Biochemist: The target is a polymerase nucleotidyl transferase domain-containing protein from Actinomycetota, possibly just one domain of it: MTIAEVSDVDLKRLGELCQRFGIATLDVFGSVARGEASSSSDVDLLYQLQPGRSLGWEIEDLSDELATLFGRPVDLVSRRSLHPLIREQVLADAETLYAAA

The starting design is a 72-residue minibinder: SLERYYYFQSPEFRREVEEEIRKLPETIRFSSPLVLALAYIFVKEYGITESEDIEALFLAVRRIARRYLRRR

Modelled complex:
Amino acid sequence: MTIAEVSDVDLKRLGELCQRFGIATLDVFGSVARGEASSSSDVDLLYQLQPGRSLGWEIEDLSDELATLFGRPVDLVSRRSLHPLIREQVLADAETLYAAA
Amino acid sequence: SLERYYYFQSPEFRREVEEEIRKLPETIRFSSPLVLALAYIFVKEYGITESEDIEALFLAVRRIARRYLRRR
């Protein structure tokens, strides 16, 4: 799955979902972003919440709804918790799918 | 906290999650509420109250459970 194949994802529904959960940005990274994913690959997603927002238990609902939208499992990673040693590599791969206005 | 985030990434925590999965009935183990059930157990066990720690726990448990069940 490439970024072009992500265009088959309903971007309107993605935006509505991200707005509901208070997402500031959502990026795809890893093998999907590099165009190297197989049909069985998880979708690696990097998220950041709007200032002052937290999800707590809602993180599982977010994960489930994203998996439904993409039609495959997703692996969510928090931008704030990204290890400094791998941060530059992950951000270099990342392609933005959603950004709050 | 970063301390809890790193602990949830540790081999020790992975083994704890795998032990808990093995204790669960098959009706739960291979069902959509698996991750929620596991997270509830560890939130109670560790007394986790902060939203960021709950988020880190869920993400770690979800990843561990998928890998464990995929290979079993």

How does it sit on the target?

Structural biologist: Every structure and binding outcome here is computed rather than measured. The binder's fourth helix makes most of the contacts. Its Ile54, Phe58 and Leu59 cover a nonpolar patch formed by target Gly56, Trp57, Ile59 and Leu76, while its arginines pair with target Asp42, Glu60, Asp64 and Asp75. The third helix leans on target Trp57 and Glu60, and the first reaches a target loop at Ser81 and His83.

Biochemist: Is the Y5Q mutant predicted to be a stronger binder?

Structural biologist: Yes, stronger. Binder Tyr5 rests against target Ser81, and the slimmer, polar glutamine does too. Elsewhere, binder Gln9 gains a hydrogen bond to the Ser81 backbone, binder Tyr6 meets target Pro84, and binder Leu59 meets target Tyr47. Removing the ring may let the first helix settle against the loop. Y5Q carries forward into the best design so far.

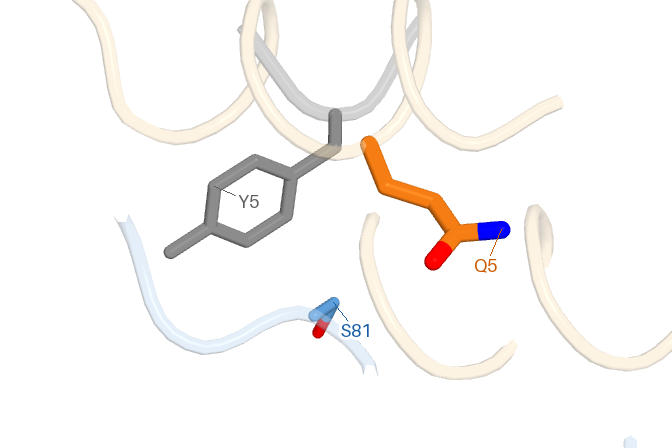
Y5Q beside target Ser81, with the old side chain gray, the new one orange and the target blue. Here and below, any dashes link polar atoms that lie close in one sampled model; some don't hold up in repeat predictions, and the text doesn't count them.

Biochemist: Does L59G make the modelled association less stable?

Structural biologist: No, predicted stability is about the same. Glycine gives up the fourth-helix leucine's contacts with target Tyr47, Ile59 and Leu76, and binder Arg63 loses its hydrogen bond to the Leu76 backbone. Binder Ser32 and Leu36 pick up target Glu60, which might compensate. Leucine stays.

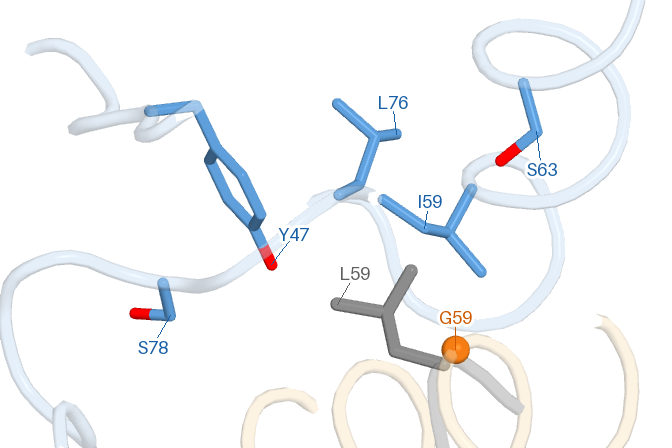
L59G with target Tyr47, Ile59 and Leu76.

Biochemist: Up, down or flat: predicted binding after V35D?

Structural biologist: Down, sharply. Binder Val35, in the third helix, lies against target Glu60, and the mutant cannot be placed on the target reliably. Aspartate would put one negative charge beside another, so repulsion is a plausible cause.

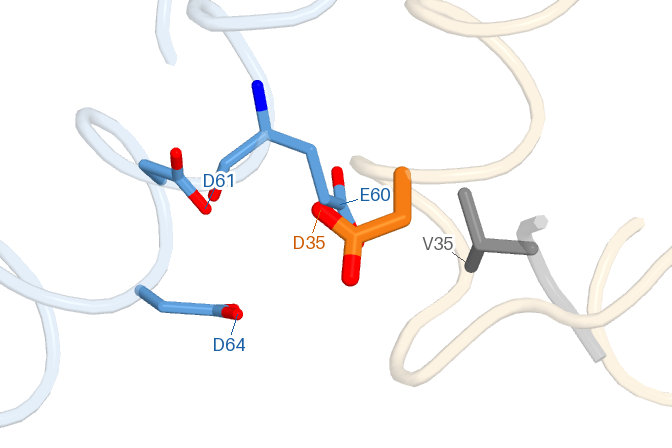
V35D laid onto the earlier design's pose, with target Glu60, Asp61 and Asp64.

Biochemist: How would you rate R62Y for its expected effect on binding?

Structural biologist: Very harmful, most likely. Binder Arg62 reaches from the fourth helix to form salt bridges with target Glu60 and Asp64, touching Ser63 as well. The tyrosine mutant has no dependable pose, presumably because a bulky, neutral ring cannot replace a flexible positive group between those acids.

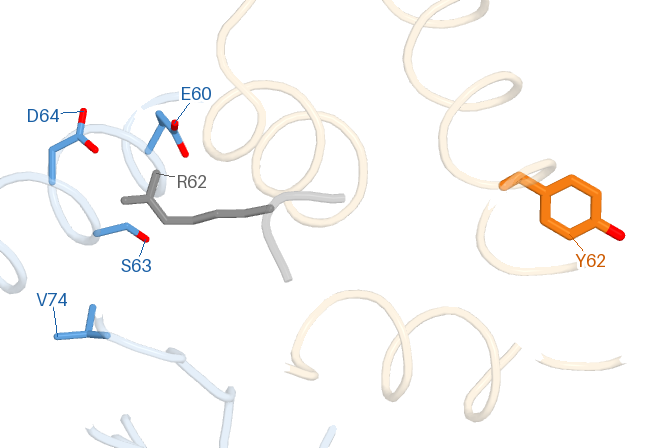
R62Y superimposed on the earlier design's pose, with target Glu60, Ser63 and Asp64.

Biochemist: Is the I54R mutant a stronger binder in the predictions?

Structural biologist: No, it is predicted to be far weaker. Binder Ile54 fits against target Gly56 and Trp57, whereas arginine only grazes Gly56. Binder Glu55 also loses contact with target Ile59. A long, charged side chain seems a poor cover for this nonpolar surface.

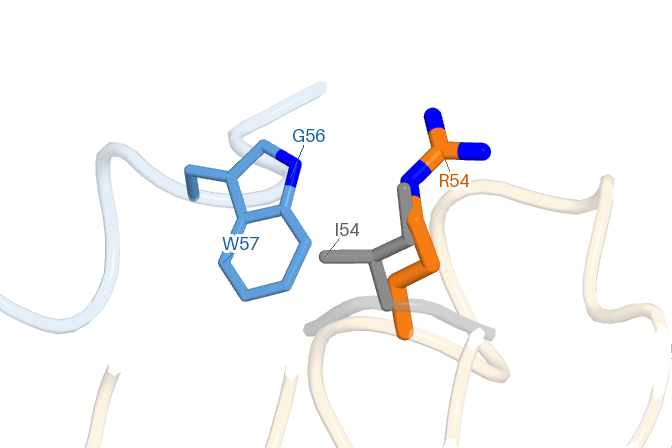
I54R with target Gly56 and Trp57.

Biochemist: Does E45R make the computed association less stable?

Structural biologist: No, it is predicted to become much more stable. Neither glutamate nor arginine at this third-helix position keeps any lasting contact with the target. Binder Ser32 gains a hydrogen bond to target Glu60, and binder Leu36 also meets that residue, but both appear with L59G too, without benefit. The contacts therefore don't explain the gain, though a more positive binder may suit this acidic site. E45R joins Y5Q in the best design so far.

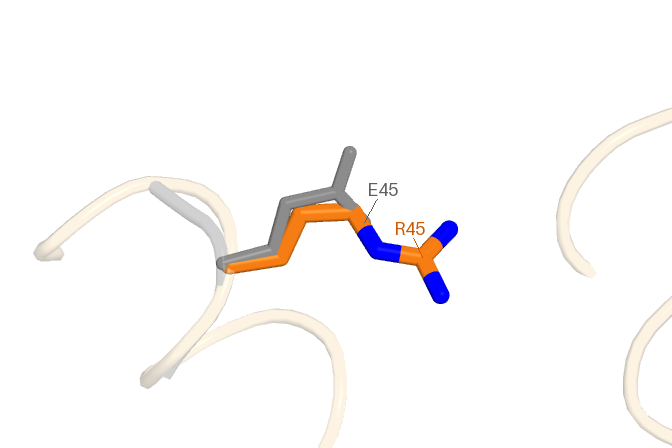
E45R, with no target residue near enough to draw.

Biochemist: Is predicted binding up, down or flat after Y6D?

Structural biologist: Down, by a lot. Binder Tyr6 spreads from the first helix across target Ser81, His83 and Pro84, and aspartate holds on to none of them. Binder Leu2 also leaves Ser81, while binder Gln5 trades its packing there for a hydrogen bond. A short, charged group probably prefers water to this loop.

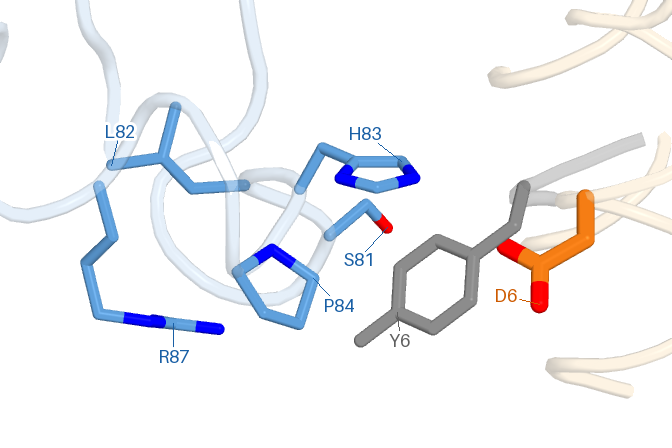
Y6D with target Ser81, His83 and Pro84.

Biochemist: Rate L59Y as a change to the modelled binding.

Structural biologist: Strongly harmful, most likely. Binder Leu59 touches target Tyr47, Ile59 and Leu76, but tyrosine lies along the target strand at Asp75, Leu76 and Val77. Contacts shift elsewhere too, with binder Arg62 no longer packing against target Glu60. The ring may fit the leucine's space poorly and disturb the wider interface.

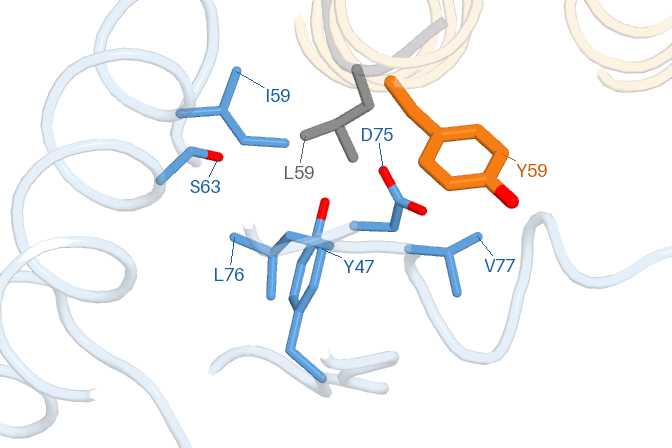
L59Y with target Tyr47, Ile59, Asp75, Leu76 and Val77.

Biochemist: Is the E55Y mutant expected to bind more strongly?

Structural biologist: No, the prediction is much weaker binding. Binder Glu55, in the fourth helix, hydrogen-bonds to the backbone of target Leu55 and Gly56 and rests against target Ile59. With tyrosine, the binder's placement becomes uncertain. A carboxylate is well suited to accepting hydrogen bonds from a loop's backbone amides, an arrangement tyrosine probably cannot reproduce.

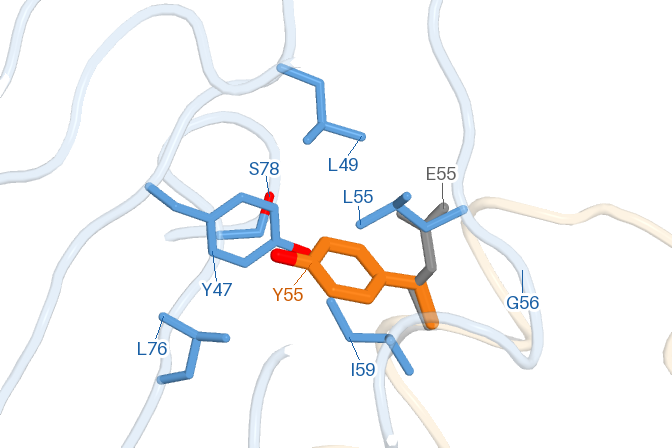
E55Y laid onto the earlier design's pose, with target Leu55, Gly56 and Ile59.

Biochemist: Does R62T make the predicted association less stable?

Structural biologist: Yes, less stable. Threonine loses the arginine's salt bridges to target Glu60 and Asp64 and makes no consistent contact of its own. Binder Ser32 and Val35 also let go of Glu60, although binder Ala39 gains target Trp57. Taken with R62Y, this suggests the position needs both reach and positive charge.

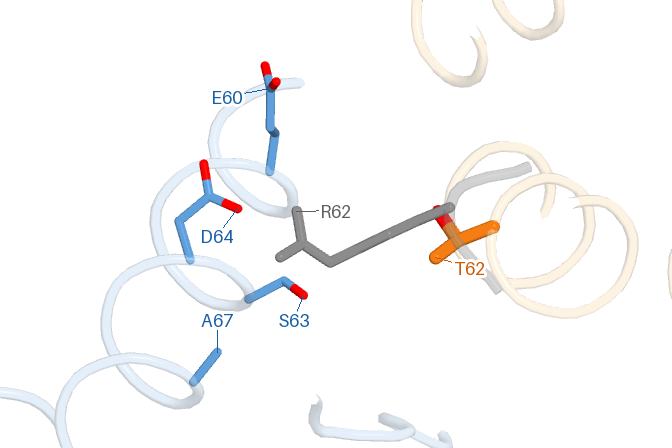
R62T with target Glu60, Ser63 and Asp64.

Biochemist: Up, down or flat: computed binding after Y7F?

Structural biologist: Flat. Binder Tyr7 is in the first helix but does not engage the target, and neither does phenylalanine. The hydroxyl appears dispensable, and the substitution is not kept.

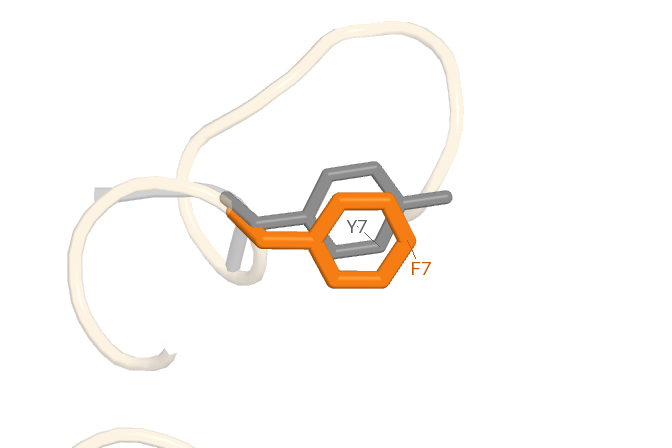
Y7F, with no target residue close enough to show.

Biochemist: How does I54V rate for predicted binding?

Structural biologist: Neutral, most likely. Valine is one carbon smaller than isoleucine but still branched and nonpolar, and it keeps the contacts with target Gly56 and Trp57. That character seems to matter more than the extra carbon. The binder retains Ile54.

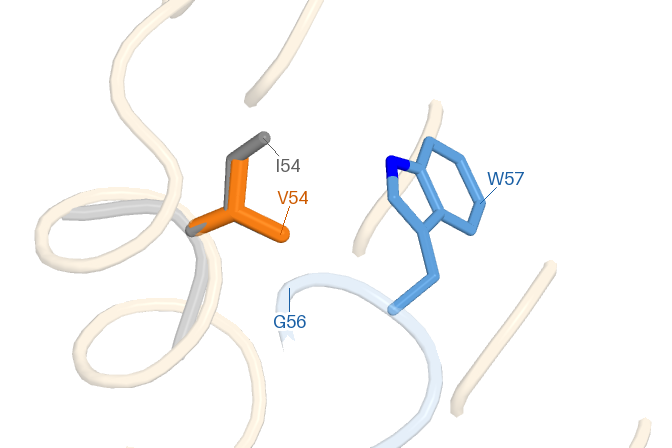
I54V with target Gly56 and Trp57.

Biochemist: Is the S51E mutant modelled as a stronger binder?

Structural biologist: No, it is expected to bind about as well. Binder Ser51, early in the fourth helix, only brushes target Ser54 and Gly56. Glutamate lies against both and hydrogen-bonds to Ser54, but such a bond may be worth little more than the bonds to water it replaces. Serine stays.

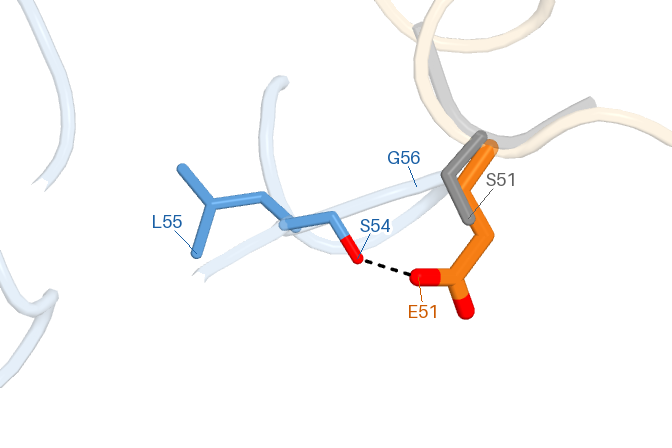
S51E with target Ser54, Leu55 and Gly56.

Biochemist: Does L59A make the modelled complex less stable?

Structural biologist: Yes, predicted stability falls steeply. Alanine loses target Tyr47 and scarcely reaches target Ile59 and Leu76, and binder Arg66 loses its hydrogen bond to the backbone of target Val74. Lost packing cannot be the whole explanation, because the even smaller glycine is tolerated. That mutant lacks E45R and gains contacts elsewhere, so the comparisons differ, but the contacts don't settle the discrepancy.

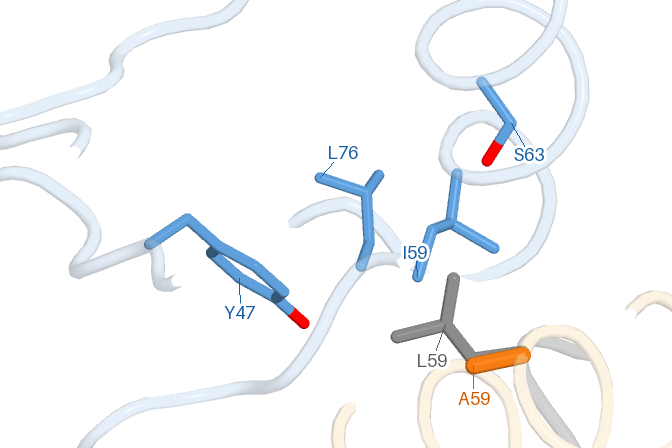
L59A with target Tyr47, Ile59 and Leu76.

Biochemist: After I54E, is predicted binding up, down or flat?

Structural biologist: Far down. Isoleucine's fit against target Gly56 and Trp57 gives way to a complex with no trustworthy arrangement. Since either charge does badly here and valine is tolerated, the likely problem is burying a charged group against a nonpolar surface.

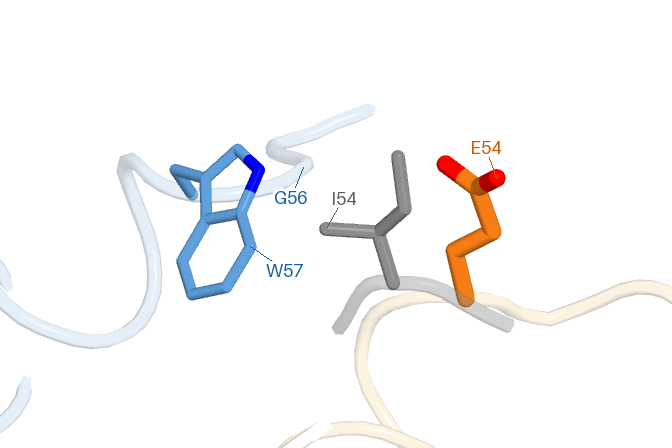
I54E with target Gly56 and Trp57.

Biochemist: Rate L59M for its effect on computed binding.

Structural biologist: Harmful, most likely. Methionine touches target Tyr47, Ile59 and Leu76, just as leucine does. Binder Arg67 gains a salt bridge to target Asp42, while binder Arg66 loses its bond to the target's Val74 backbone. That exchange gives no clear explanation, though a flexible, unbranched chain may fit less snugly.

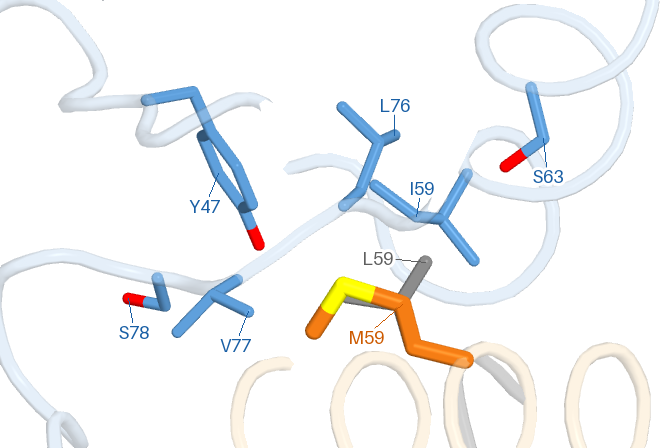
L59M with target Tyr47, Ile59 and Leu76.

Biochemist: Is the R29K mutant predicted to bind more strongly?

Structural biologist: No, about as well. Binder Arg29 sits in a loop without a stable target contact, and lysine keeps the positive charge while adding no interaction. Arginine remains.

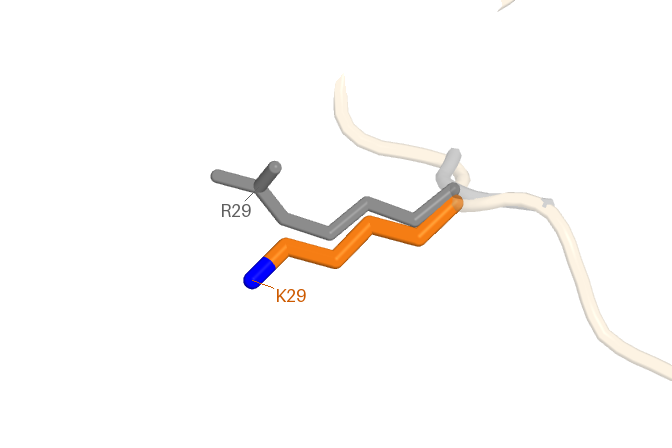
R29K, with no target residue within drawing distance.

Biochemist: Does F58V make the predicted association less stable?

Structural biologist: No, it is computed to become more stable. In the middle of the fourth helix, valine keeps phenylalanine's contacts with target Trp57, Ile59 and Glu60. Binder Leu36 and Ala39 now reach Trp57, and binder Ser32 gains a hydrogen bond to target Asp64. The smaller side chain may leave room for the third helix to close in. F58V joins Y5Q and E45R in the best design so far.

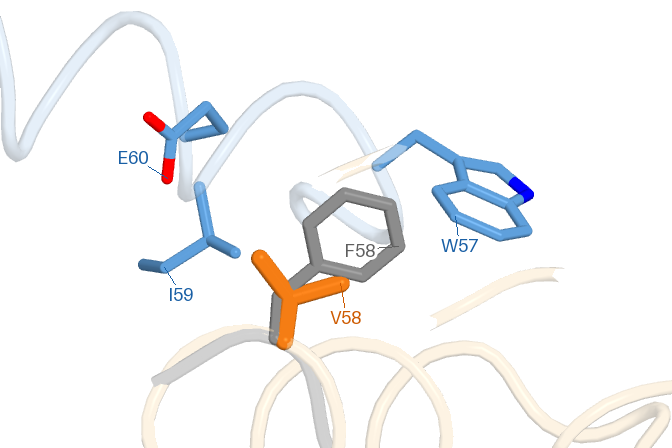
F58V with target Trp57, Ile59 and Glu60.

Biochemist: Up, down or flat: expected binding after Y6I?

Structural biologist: Flat. Isoleucine keeps target Pro84 but gives up the tyrosine's contacts with target Ser81 and His83, while binder Gln9 picks up His83. Set beside Y6D, this suggests that nonpolar contact with the loop matters more than an aromatic ring. Tyrosine stays.

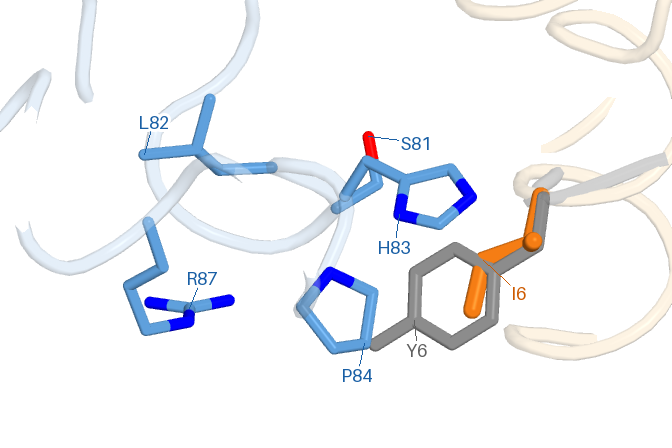
Y6I with target Ser81, His83 and Pro84.

Biochemist: Which design ranks highest overall?

Structural biologist: The one carrying Y5Q, E45R and F58V. It is predicted to bind far better than the starting design, and its interface is modelled with confidence: SLERQYYFQSPEFRREVEEEIRKLPETIRFSSPLVLALAYIFVKRYGITESEDIEALVLAVRRIARRYLRRR

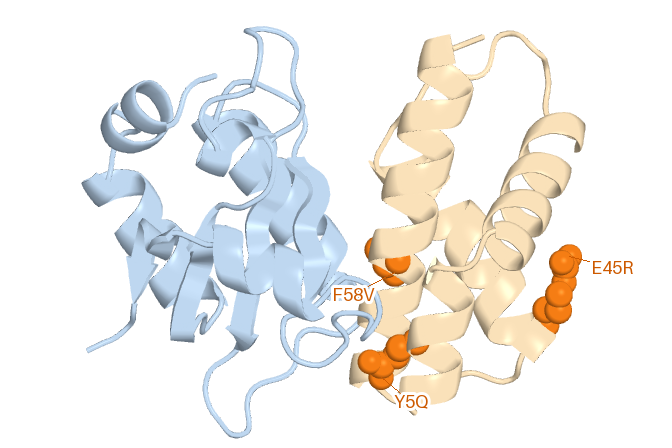
The whole final complex, with the target pale blue, the binder pale orange and the side chains that differ from the start as orange spheres.

Biochemist: So what does this target want from a binder?

Structural biologist: The predictions favor compact nonpolar side chains around target Trp57 and Ile59: isoleucine or valine at binder position 54, and valine over phenylalanine at 58. Leucine is the safest choice at binder position 59, where alanine, methionine and tyrosine all fall short and the tolerance of glycine remains unexplained.

Around that patch, they favor binder Glu55 for the backbone of target Leu55 and Gly56, and binder Arg62 for target Glu60 and Asp64. Arginine is also preferred over glutamate at binder position 45, even without direct contact. At the target's Ser81 loop, they favor glutamine over tyrosine at binder position 5, and tyrosine or isoleucine at 6. The substitutions at binder positions 7, 29 and 51 make little difference.

The predictions argue against aspartate at binder positions 6 and 35, either charge at 54, and trading away the charged side chains at 55 and 62.